The starting design is an antibody Fv set against a helical surface of the phage major capsid protein from Candidatus Accumulibacter.

Target: MSKHLCELQARKTTLVKEARSLTDPAASKKRDLTDEEVSAFDALRTRIDASSVAIGREAALIADENR

Starting design: VH: EVKLEESGAELVRPGASVTLSCAASGYTFTDYSIHWVKQPPVGGLEWIGTLNTGDGDTAYNQNFKGRATLTADKSSSTAYMELRSLTSEDSAVYYCTRGPRGGGGIISLSSLDYWGQGTSVTVSS VL: DIQMTQSPSSLSASLGGKVTITCQSSQDVGKMVGWYQHKPGKGPRLLIHYASKLGPDIPSRFSGSGSGRDYSFSISNLEPEDTATYYCLQLLLKEATFGAGTKLELK

Backbone model:
């Protein structure tokens, strides 16, 4: 039950940290993202959005079970 | 010259564990990730996992989660993979390879650019 | 959870010819695709990264293209040394998936 939700949340946290690893170096040097950094970031964003949906579904089921 | 030197061949029993090493030289070890890849005797390459040698973060292929542990020793620039609960299906050649750790690096974000020579693991009774 | 479907699983080709291998990802991977050559007894060799860019010291007879979910890799002017197994790899930092591989034989 809560083990599955924790796993989903941990995956999302990892994806967000990876997205930061793409943007932080550019921000630190006050430069634009490269084409590869943009492409990698956009791909990560899609995966982050999907993980948020999965988290929402699991949380809703848990709430239903606790009624 | 970038070099990844892997440890020697291993012969192990089913149920045992093995630890493989990957000694890096010719570059700043903590600026890159180390990935591990399995080549079974039959079939294709399989990604095992990655280690960010700078901060110690790891990620694993679901097929190896709970059985593989990736670590590194920064002072010796050496990465390690422990593989536990071995079966005959784990008999394979295992590679370490260098990858990107994030943005701003020299290496392409989509590349594993240098590879070790591989370590043969044979699991037999 | 990304799958990489690589085709064909094997092929034979003539010296001096051209071959094309494809990979389709289960979702958009943003050109985060590389192509690797693997020969028995040796570690894999990076040929192409970012879908279409040559790796260091790789001859221009190797090429790649694609975007979104669909990626192609070609070898022109085939040489005997091109006998190998070829893999696509999607790599996005902490997630990576190889295609099943394509065994190329020269006849």
């Amino acid at each position: 039950m809560s083990k599955h939700l924790c796993e989903l949340q941990a995956r999302k946290t990892t994806l967000v940290k990876e997205a930061r690893s793409l943007t932080d170096p550019a921000a630190s040097k006050k430069r634009d993202l490269t084409d590869e950094e943009v492409s990698a970031f956009d791909a990560l964003r899609t995966r982050i959005d999907a993980s948020s949906v999965a988290i929402g579904r699991e949380a809703a089921l848990i709430a239903d079970e606790n009624r | 010259e970038v070099k990844l030197e892997e440890s020697g061949a291993e012969l192990v029993r089913p149920g045992a564990s093995v630890t493989l090493s990957c000694a890096a030289s010719g570059y700043t070890f903590t600026d890159y990730s180390i990935h591990w890849v399995k080549q079974p005797p039959v079939g294709g390459l399989e990604w095992i996992g990655t280690l960010n040698t700078g901060d110690g973060d790891t990620a694993y292929n679901q097929n190896f989660k709970g059985r593989a542990t990736l670590t590194a020793d920064k002072s010796s620039s050496t990465a390690y993979m422990e593989l536990r609960s071995l079966t005959s299906e784990d008999s394979a050649v295992y590679y370490c390879t260098r990858g990107p750790r994030g943005g701003g690096g020299i290496i392409s974000l989509s590349s594993l650019d240098y590879w070790g020579q591989g370590t043969s693991v044979t699991v037999s009774s | 959870d990304i799958q990489m479907t690589q085709s064909p699983s094997s092929l034979s080709a003539s010296l001096g010819g051209k071959v094309t291998i494809t990979c389709q990802s289960s979702q958009d991977v943003g050109k985060m695709v590389g192509w690797y050559q693997h020969k028995p007894g040796k570690g894999p060799r990076l040929l192409i990264h970012y879908a279409s860019k040559l790796g260091p010291d790789i001859p221009s007879r190797f090429s790649g293209s694609g975007s979104g979910r669909d990626y192609s890799f070609s070898i022109s002017n085939l040489e005997p040394e091109d006998t190998a197994t070829y893999y696509c790899l999607q790599l996005l930092l902490k997630e990576a998936t190889f295609g099943a591989g394509t065994k190329l034989e020269l006849k």

Every structure and binding effect here is a computer prediction, not a measurement. Binder residues carry H: (heavy) or L: (light), numbered sequentially along each chain; target residues have no prefix. CDR-H3 reaches S21, L22, E36 and E37, while CDR-L3 lies across E18, L22, A40, A43, L44 and R47. L:Y50 sits against D35, E36 and S39. H:D57 forms a salt bridge with K17, and L:E95 with R11 and R47. Each variant is compared with the parent, the best design so far.

Q: Do D to Y at position H:55 and Y to K at L:50 hurt binding?

A: Yes, predicted binding falls sharply. In CDR-L2, lysine pairs with E36 but gives up tyrosine's packing and hydrogen bonds to S39 and the D35 backbone. H:55 makes no steady contact either way. The pose shifts, and H:D57 loses K17.

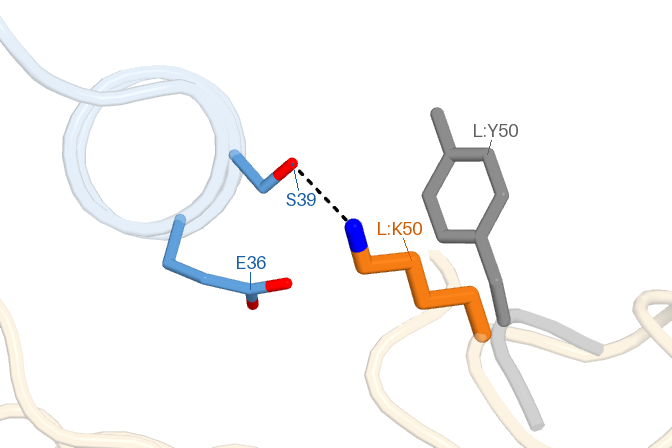
Y to K at L:50 near E36 and S39, old binder laid onto the new pose, with the old side chain gray, the new orange and target residues blue. The close-ups each come from a single predicted structure, whose polar contacts are dashed; the text goes by what most predictions agree on, which may be fewer bonds.

Q: With G to N at position H:104 and L to M at L:93, would the binder lose grip?

A: No, its modelled grip stays about the same. H:104 keeps its backbone hydrogen bond to E37. Methionine, also hydrophobic, retains leucine's packing on E18 and L22 and reaches L44. The parent stays.

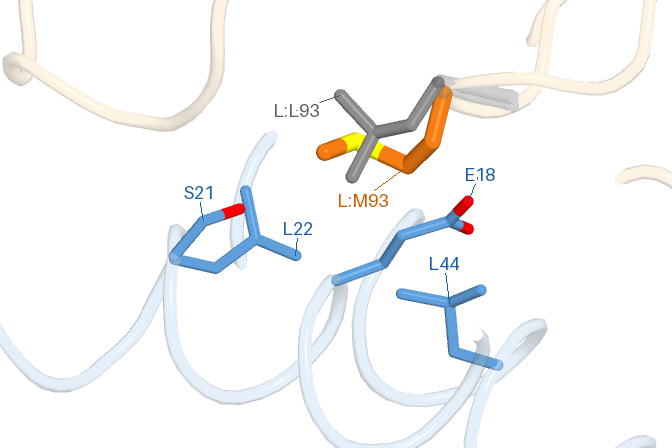
L to M at L:93 with E18, S21, L22 and L44.

Q: Are D to N at position H:57 and L to W at L:92 a gain or a loss?

A: A large predicted loss, with no reliable pose. Asparagine lacks the charge that paired with K17, and tryptophan may be too bulky for leucine's place among A40, A43, L44 and R47.

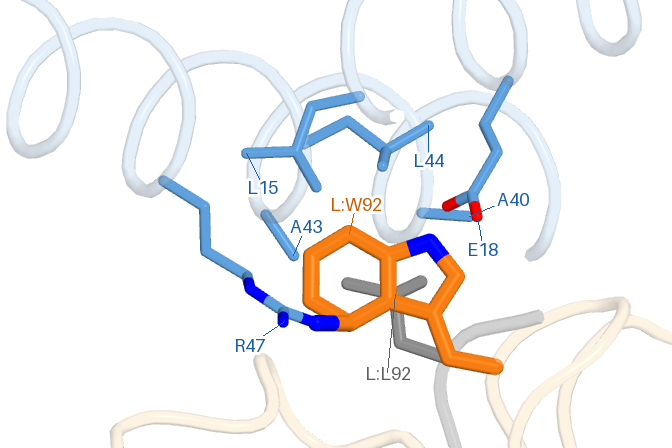
L to W at L:92 with A40, A43, L44 and R47.

Q: What do Q to K at position L:27 and G to H at L:30 do to binding?

A: They strengthen predicted binding, and this variant becomes the parent. In CDR-L1, glycine only grazed S39, whereas histidine packs on S39, D42 and A43, the likely source of the gain. Glutamine brushed T46 and R47; lysine makes no steady contact.

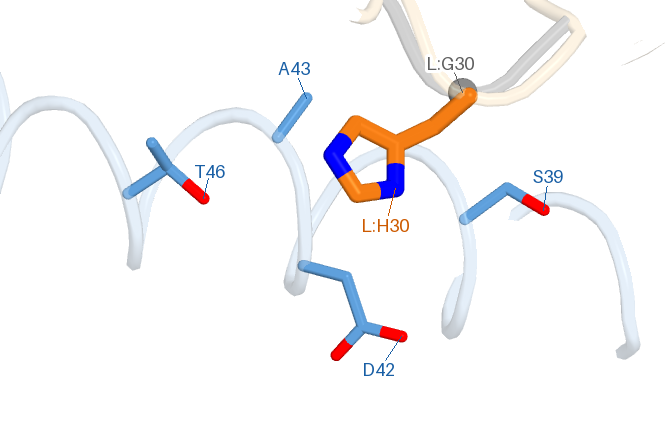
G to H at L:30 with S39, D42, A43 and T46.

Q: Should D to N at position H:57 with L to T at L:92 bind worse than the parent?

A: Yes, far worse by prediction. The K17 salt bridge disappears. The smaller threonine hydrogen-bonds to R47 and keeps L44 but leaves A40 and A43. Either edit could be responsible.

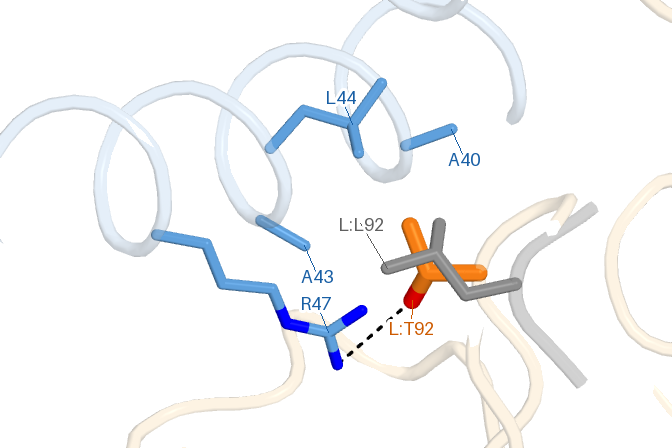
L to T at L:92 with A40, A43, L44 and R47.

Q: Would M to A at position L:32, Y to G at L:50 and L to P at L:92 make a stronger or weaker candidate?

A: Much weaker in the model, which finds no dependable pose. The original side chains cover the helix from D35 to R47, and these smaller ones probably leave too little to pack against it.

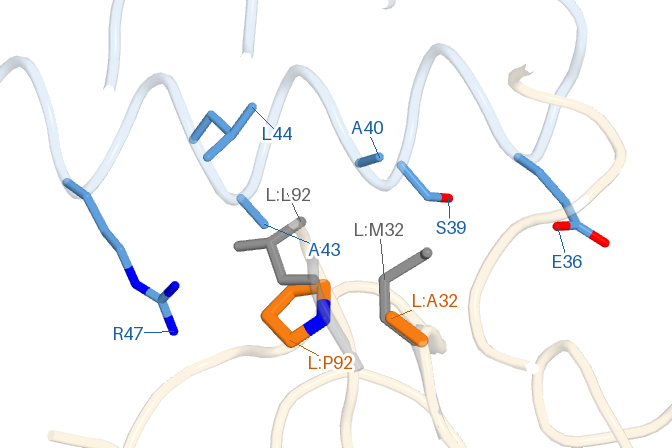
L to P at L:92 and M to A at L:32, laid onto the parent's pose, near S39, A40, A43 and L44.

Q: Do K to F at position L:94 and E to Q at L:95 hurt binding?

A: Yes, the predicted damage is large and the pose uncertain. Lysine packed on E18, a polar neighbour that may suit phenylalanine poorly, and neutral glutamine cannot keep glutamate's salt bridge to R47.

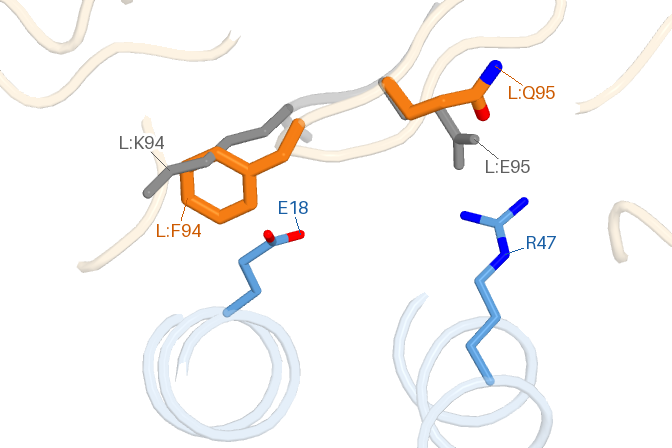
K to F at L:94 and E to Q at L:95, laid onto the parent's pose, with E18 and R47.

Q: With S to E at position H:108 and Y to R at L:50, would the binder lose grip?

A: Yes, its computed grip loosens greatly, with no trustworthy pose. Serine hydrogen-bonded to E36, which glutamate would probably repel. Arginine complements the nearby acids but may not replace tyrosine's ring and hydroxyl.

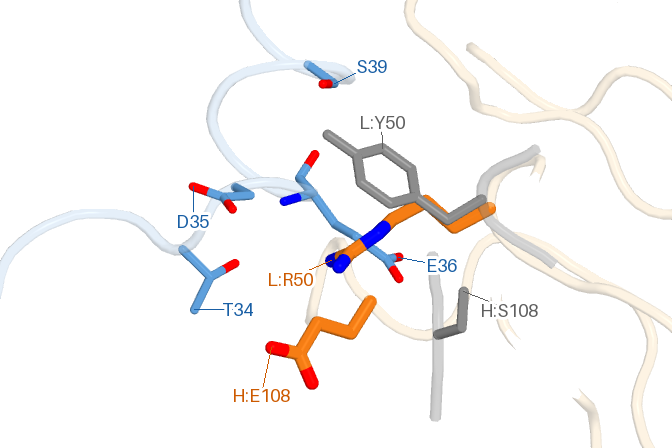
Y to R at L:50 and S to E at H:108, laid onto the parent's pose, with D35, E36 and S39.

Q: Are I to L at position H:107 and H to G at L:30 a gain or a loss?

A: A large predicted loss. Neither H:107 residue holds the target steadily. Glycine makes a backbone hydrogen bond to S39 but forfeits histidine's packing on S39, D42 and A43, again suggesting that this side chain matters. Heavy-chain bonds to K17, S21 and E37 also go.

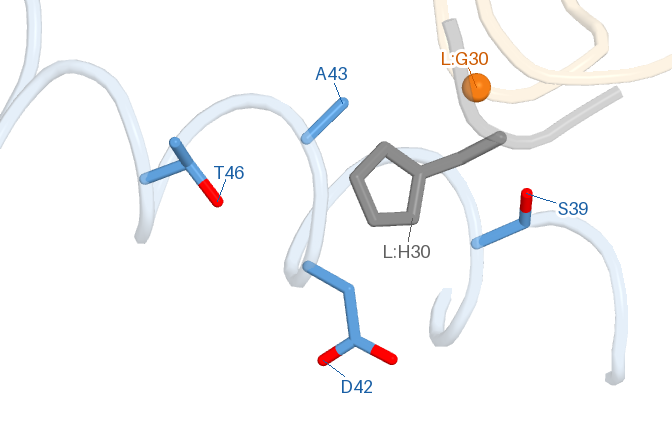
H to G at L:30 with S39, D42, A43 and T46.

Q: What do L to S at position L:92, L to F at L:93 and E to P at L:95 do to binding?

A: They greatly weaken predicted binding, and no clear pose emerges. The edits replace CDR-L3's packing leucines and remove the charge facing R47; their effects cannot be separated.

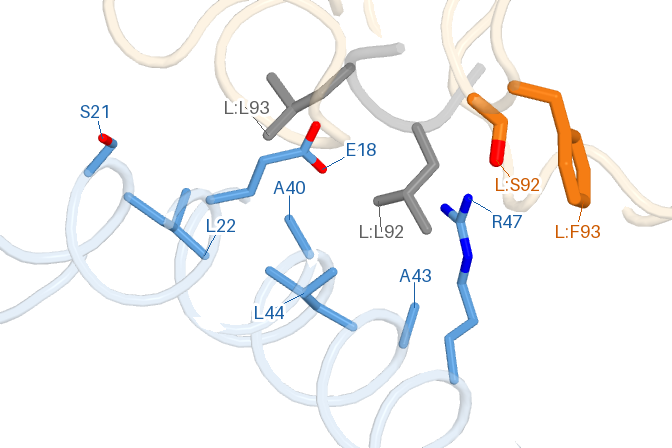
L to S at L:92 and L to F at L:93 near E18, L22, A43 and L44.

Q: Should L to F at position H:109 with Y to F at L:50 bind worse than the parent?

A: Yes, it is expected to bind far worse. H:F109 keeps leucine's contacts and adds A40. L:F50 packs as tyrosine did but loses the hydrogen bonds to D35 and S39, which hints that the hydroxyl matters. H:G104 also releases E37.

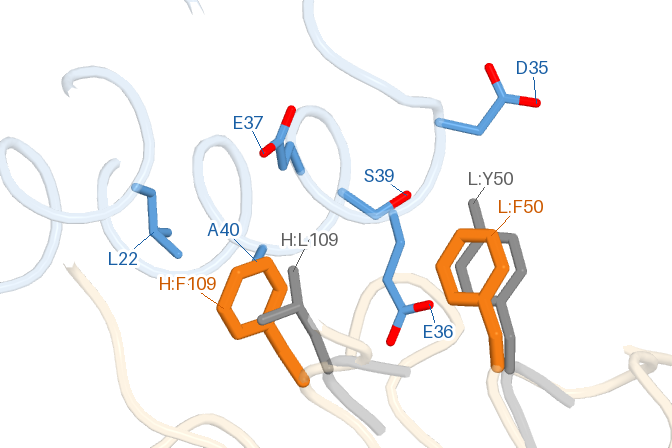
L to F at H:109 and Y to F at L:50 near D35, E36, S39 and A40.

Q: Would S to F at position H:33 and K to S at L:94 make a stronger or weaker candidate?

A: Stronger, by prediction, and it becomes the parent. L:S94 hydrogen-bonds to E18, where lysine only packed. H:F33 brushes E18, where serine had no steady contact. New hydrogen bonds to T14, S21 and E36 suggest a better-seated heavy chain.

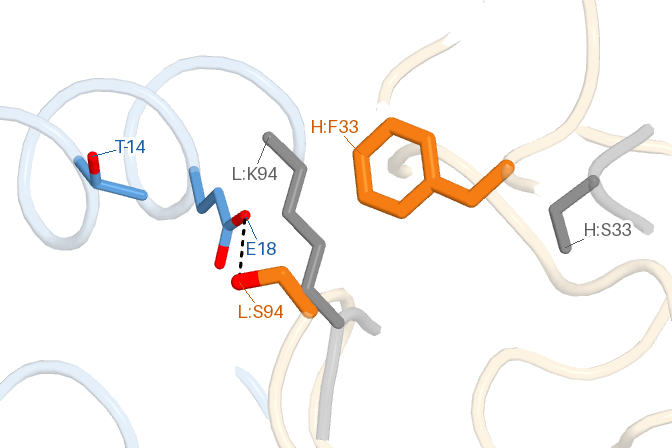
K to S at L:94 and S to F at H:33 with T14 and E18.

Q: Do G to E at position H:103, K to Q at L:27 and L to I at L:92 hurt binding?

A: No, predicted binding improves, giving a new parent. H:103 trades a backbone hydrogen bond with S21 for packing on P25. The restored L:Q27 grazes T46 and R47 again. Isoleucine leaves A40 but keeps hydrophobic packing on A43, L44 and R47. No single edit can be credited.

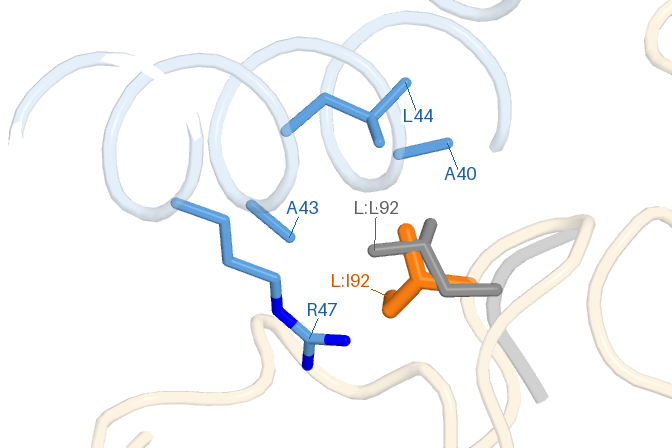
L to I at L:92 with A40, A43, L44 and R47.

Q: With Y to Q at position L:50 and L to H at L:93, would the binder lose grip?

A: Yes, its modelled grip loosens sharply and the pose moves. Of tyrosine's partners, glutamine keeps only E36. Histidine holds E18 but loses L22, which probably prefers a hydrophobic neighbour.

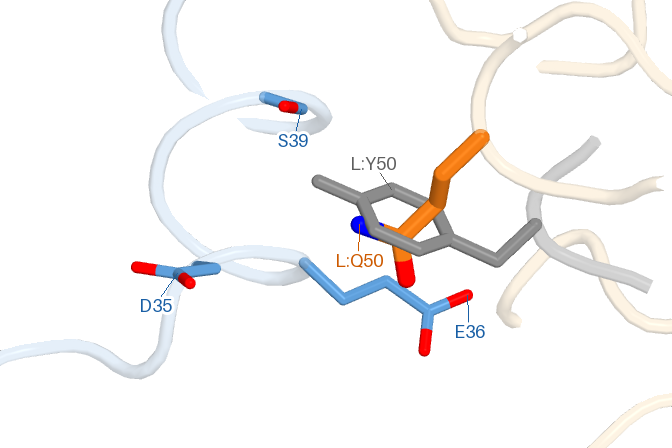
Y to Q at L:50 with D35, E36 and S39.

Q: Are G to V at position H:102 and Y to I at L:50 a gain or a loss?

A: A large computed loss. Valine packs on S21 and L22, which glycine only skimmed. Isoleucine, lacking ring and hydroxyl, keeps E36 but loses D35 and S39. Hydrogen bonds to T14 and S21 also vanish.

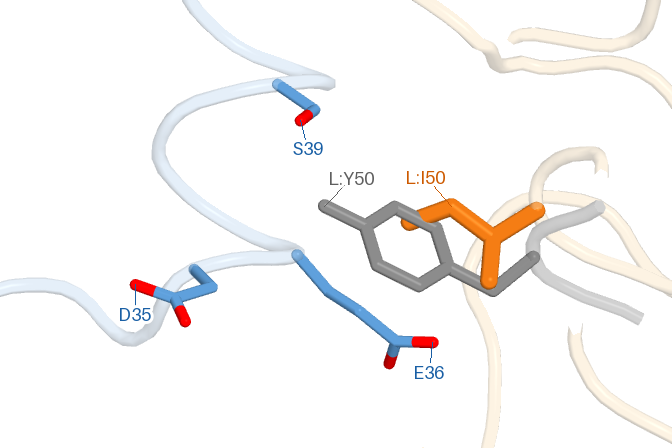
Y to I at L:50 with D35, E36 and S39.

Q: What do S to L at position H:110, Y to W at L:50 and S to R at L:94 do to binding?

A: They weaken predicted binding greatly. Leucine drops serine's hydrogen bond to E36, and tryptophan keeps tyrosine's packing without its hydrogen bonds. Arginine replaces serine's hydrogen bonds to E18 with a salt bridge, while H:D57 loses T14 and K17.

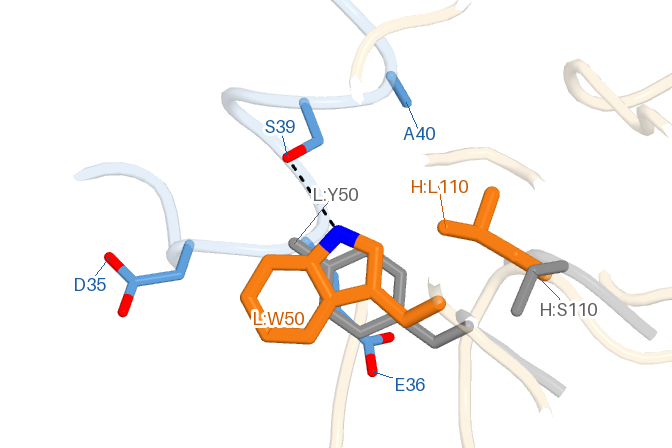
Y to W at L:50 and S to L at H:110 with D35, E36, S39 and A40.

Q: Should G to D at position H:102, L to F at H:109 and E to Q at L:95 bind worse than the parent?

A: Yes, far worse in the model. Aspartate packs on S21, which glycine grazed, and phenylalanine trades packing on E36 for L22 and A40. Glutamine still touches L15 but loses the salt bridges to R11 and R47, a plausible cause.

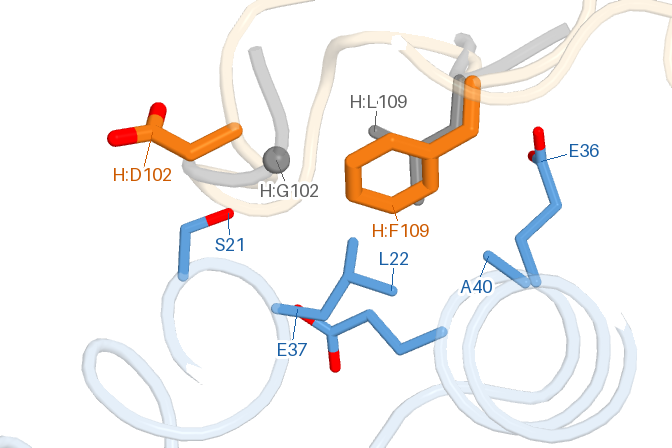
L to F at H:109 and G to D at H:102 with S21, L22, E36, E37 and A40.

The best design carries H:F33, H:E103, L:H30, L:I92 and L:S94. It has a confidently modelled interface and is predicted to bind far better than the start.

Final design: VH: EVKLEESGAELVRPGASVTLSCAASGYTFTDYFIHWVKQPPVGGLEWIGTLNTGDGDTAYNQNFKGRATLTADKSSSTAYMELRSLTSEDSAVYYCTRGPRGEGGIISLSSLDYWGQGTSVTVSS VL: DIQMTQSPSSLSASLGGKVTITCQSSQDVHKMVGWYQHKPGKGPRLLIHYASKLGPDIPSRFSGSGSGRDYSFSISNLEPEDTATYYCLQLILSEATFGAGTKLELK

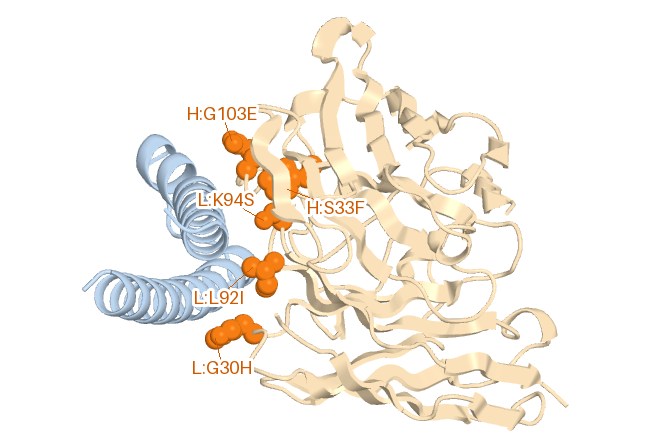
The final complex, target pale blue and binder pale orange, with side chains that differ from the start as orange spheres.

Since the edits come in groups, preferences at single positions are inferences. The predictions favor tyrosine at L:50, packing and hydrogen-bonding along D35 to S39, and histidine at L:30 over S39, D42 and A43. They favor medium-sized hydrophobic side chains at L:92 against A43 and L44, at L:93 against L22, and at H:109 against E36 and E37. Acids belong at H:57 for K17 and at L:95 for R11 and R47, while serines at L:94 and H:110 suit E18 and E36. They argue against replacing L:Y50, even with an aromatic or positive residue, neutralizing those acids, or putting bulky, polar or proline residues at L:92.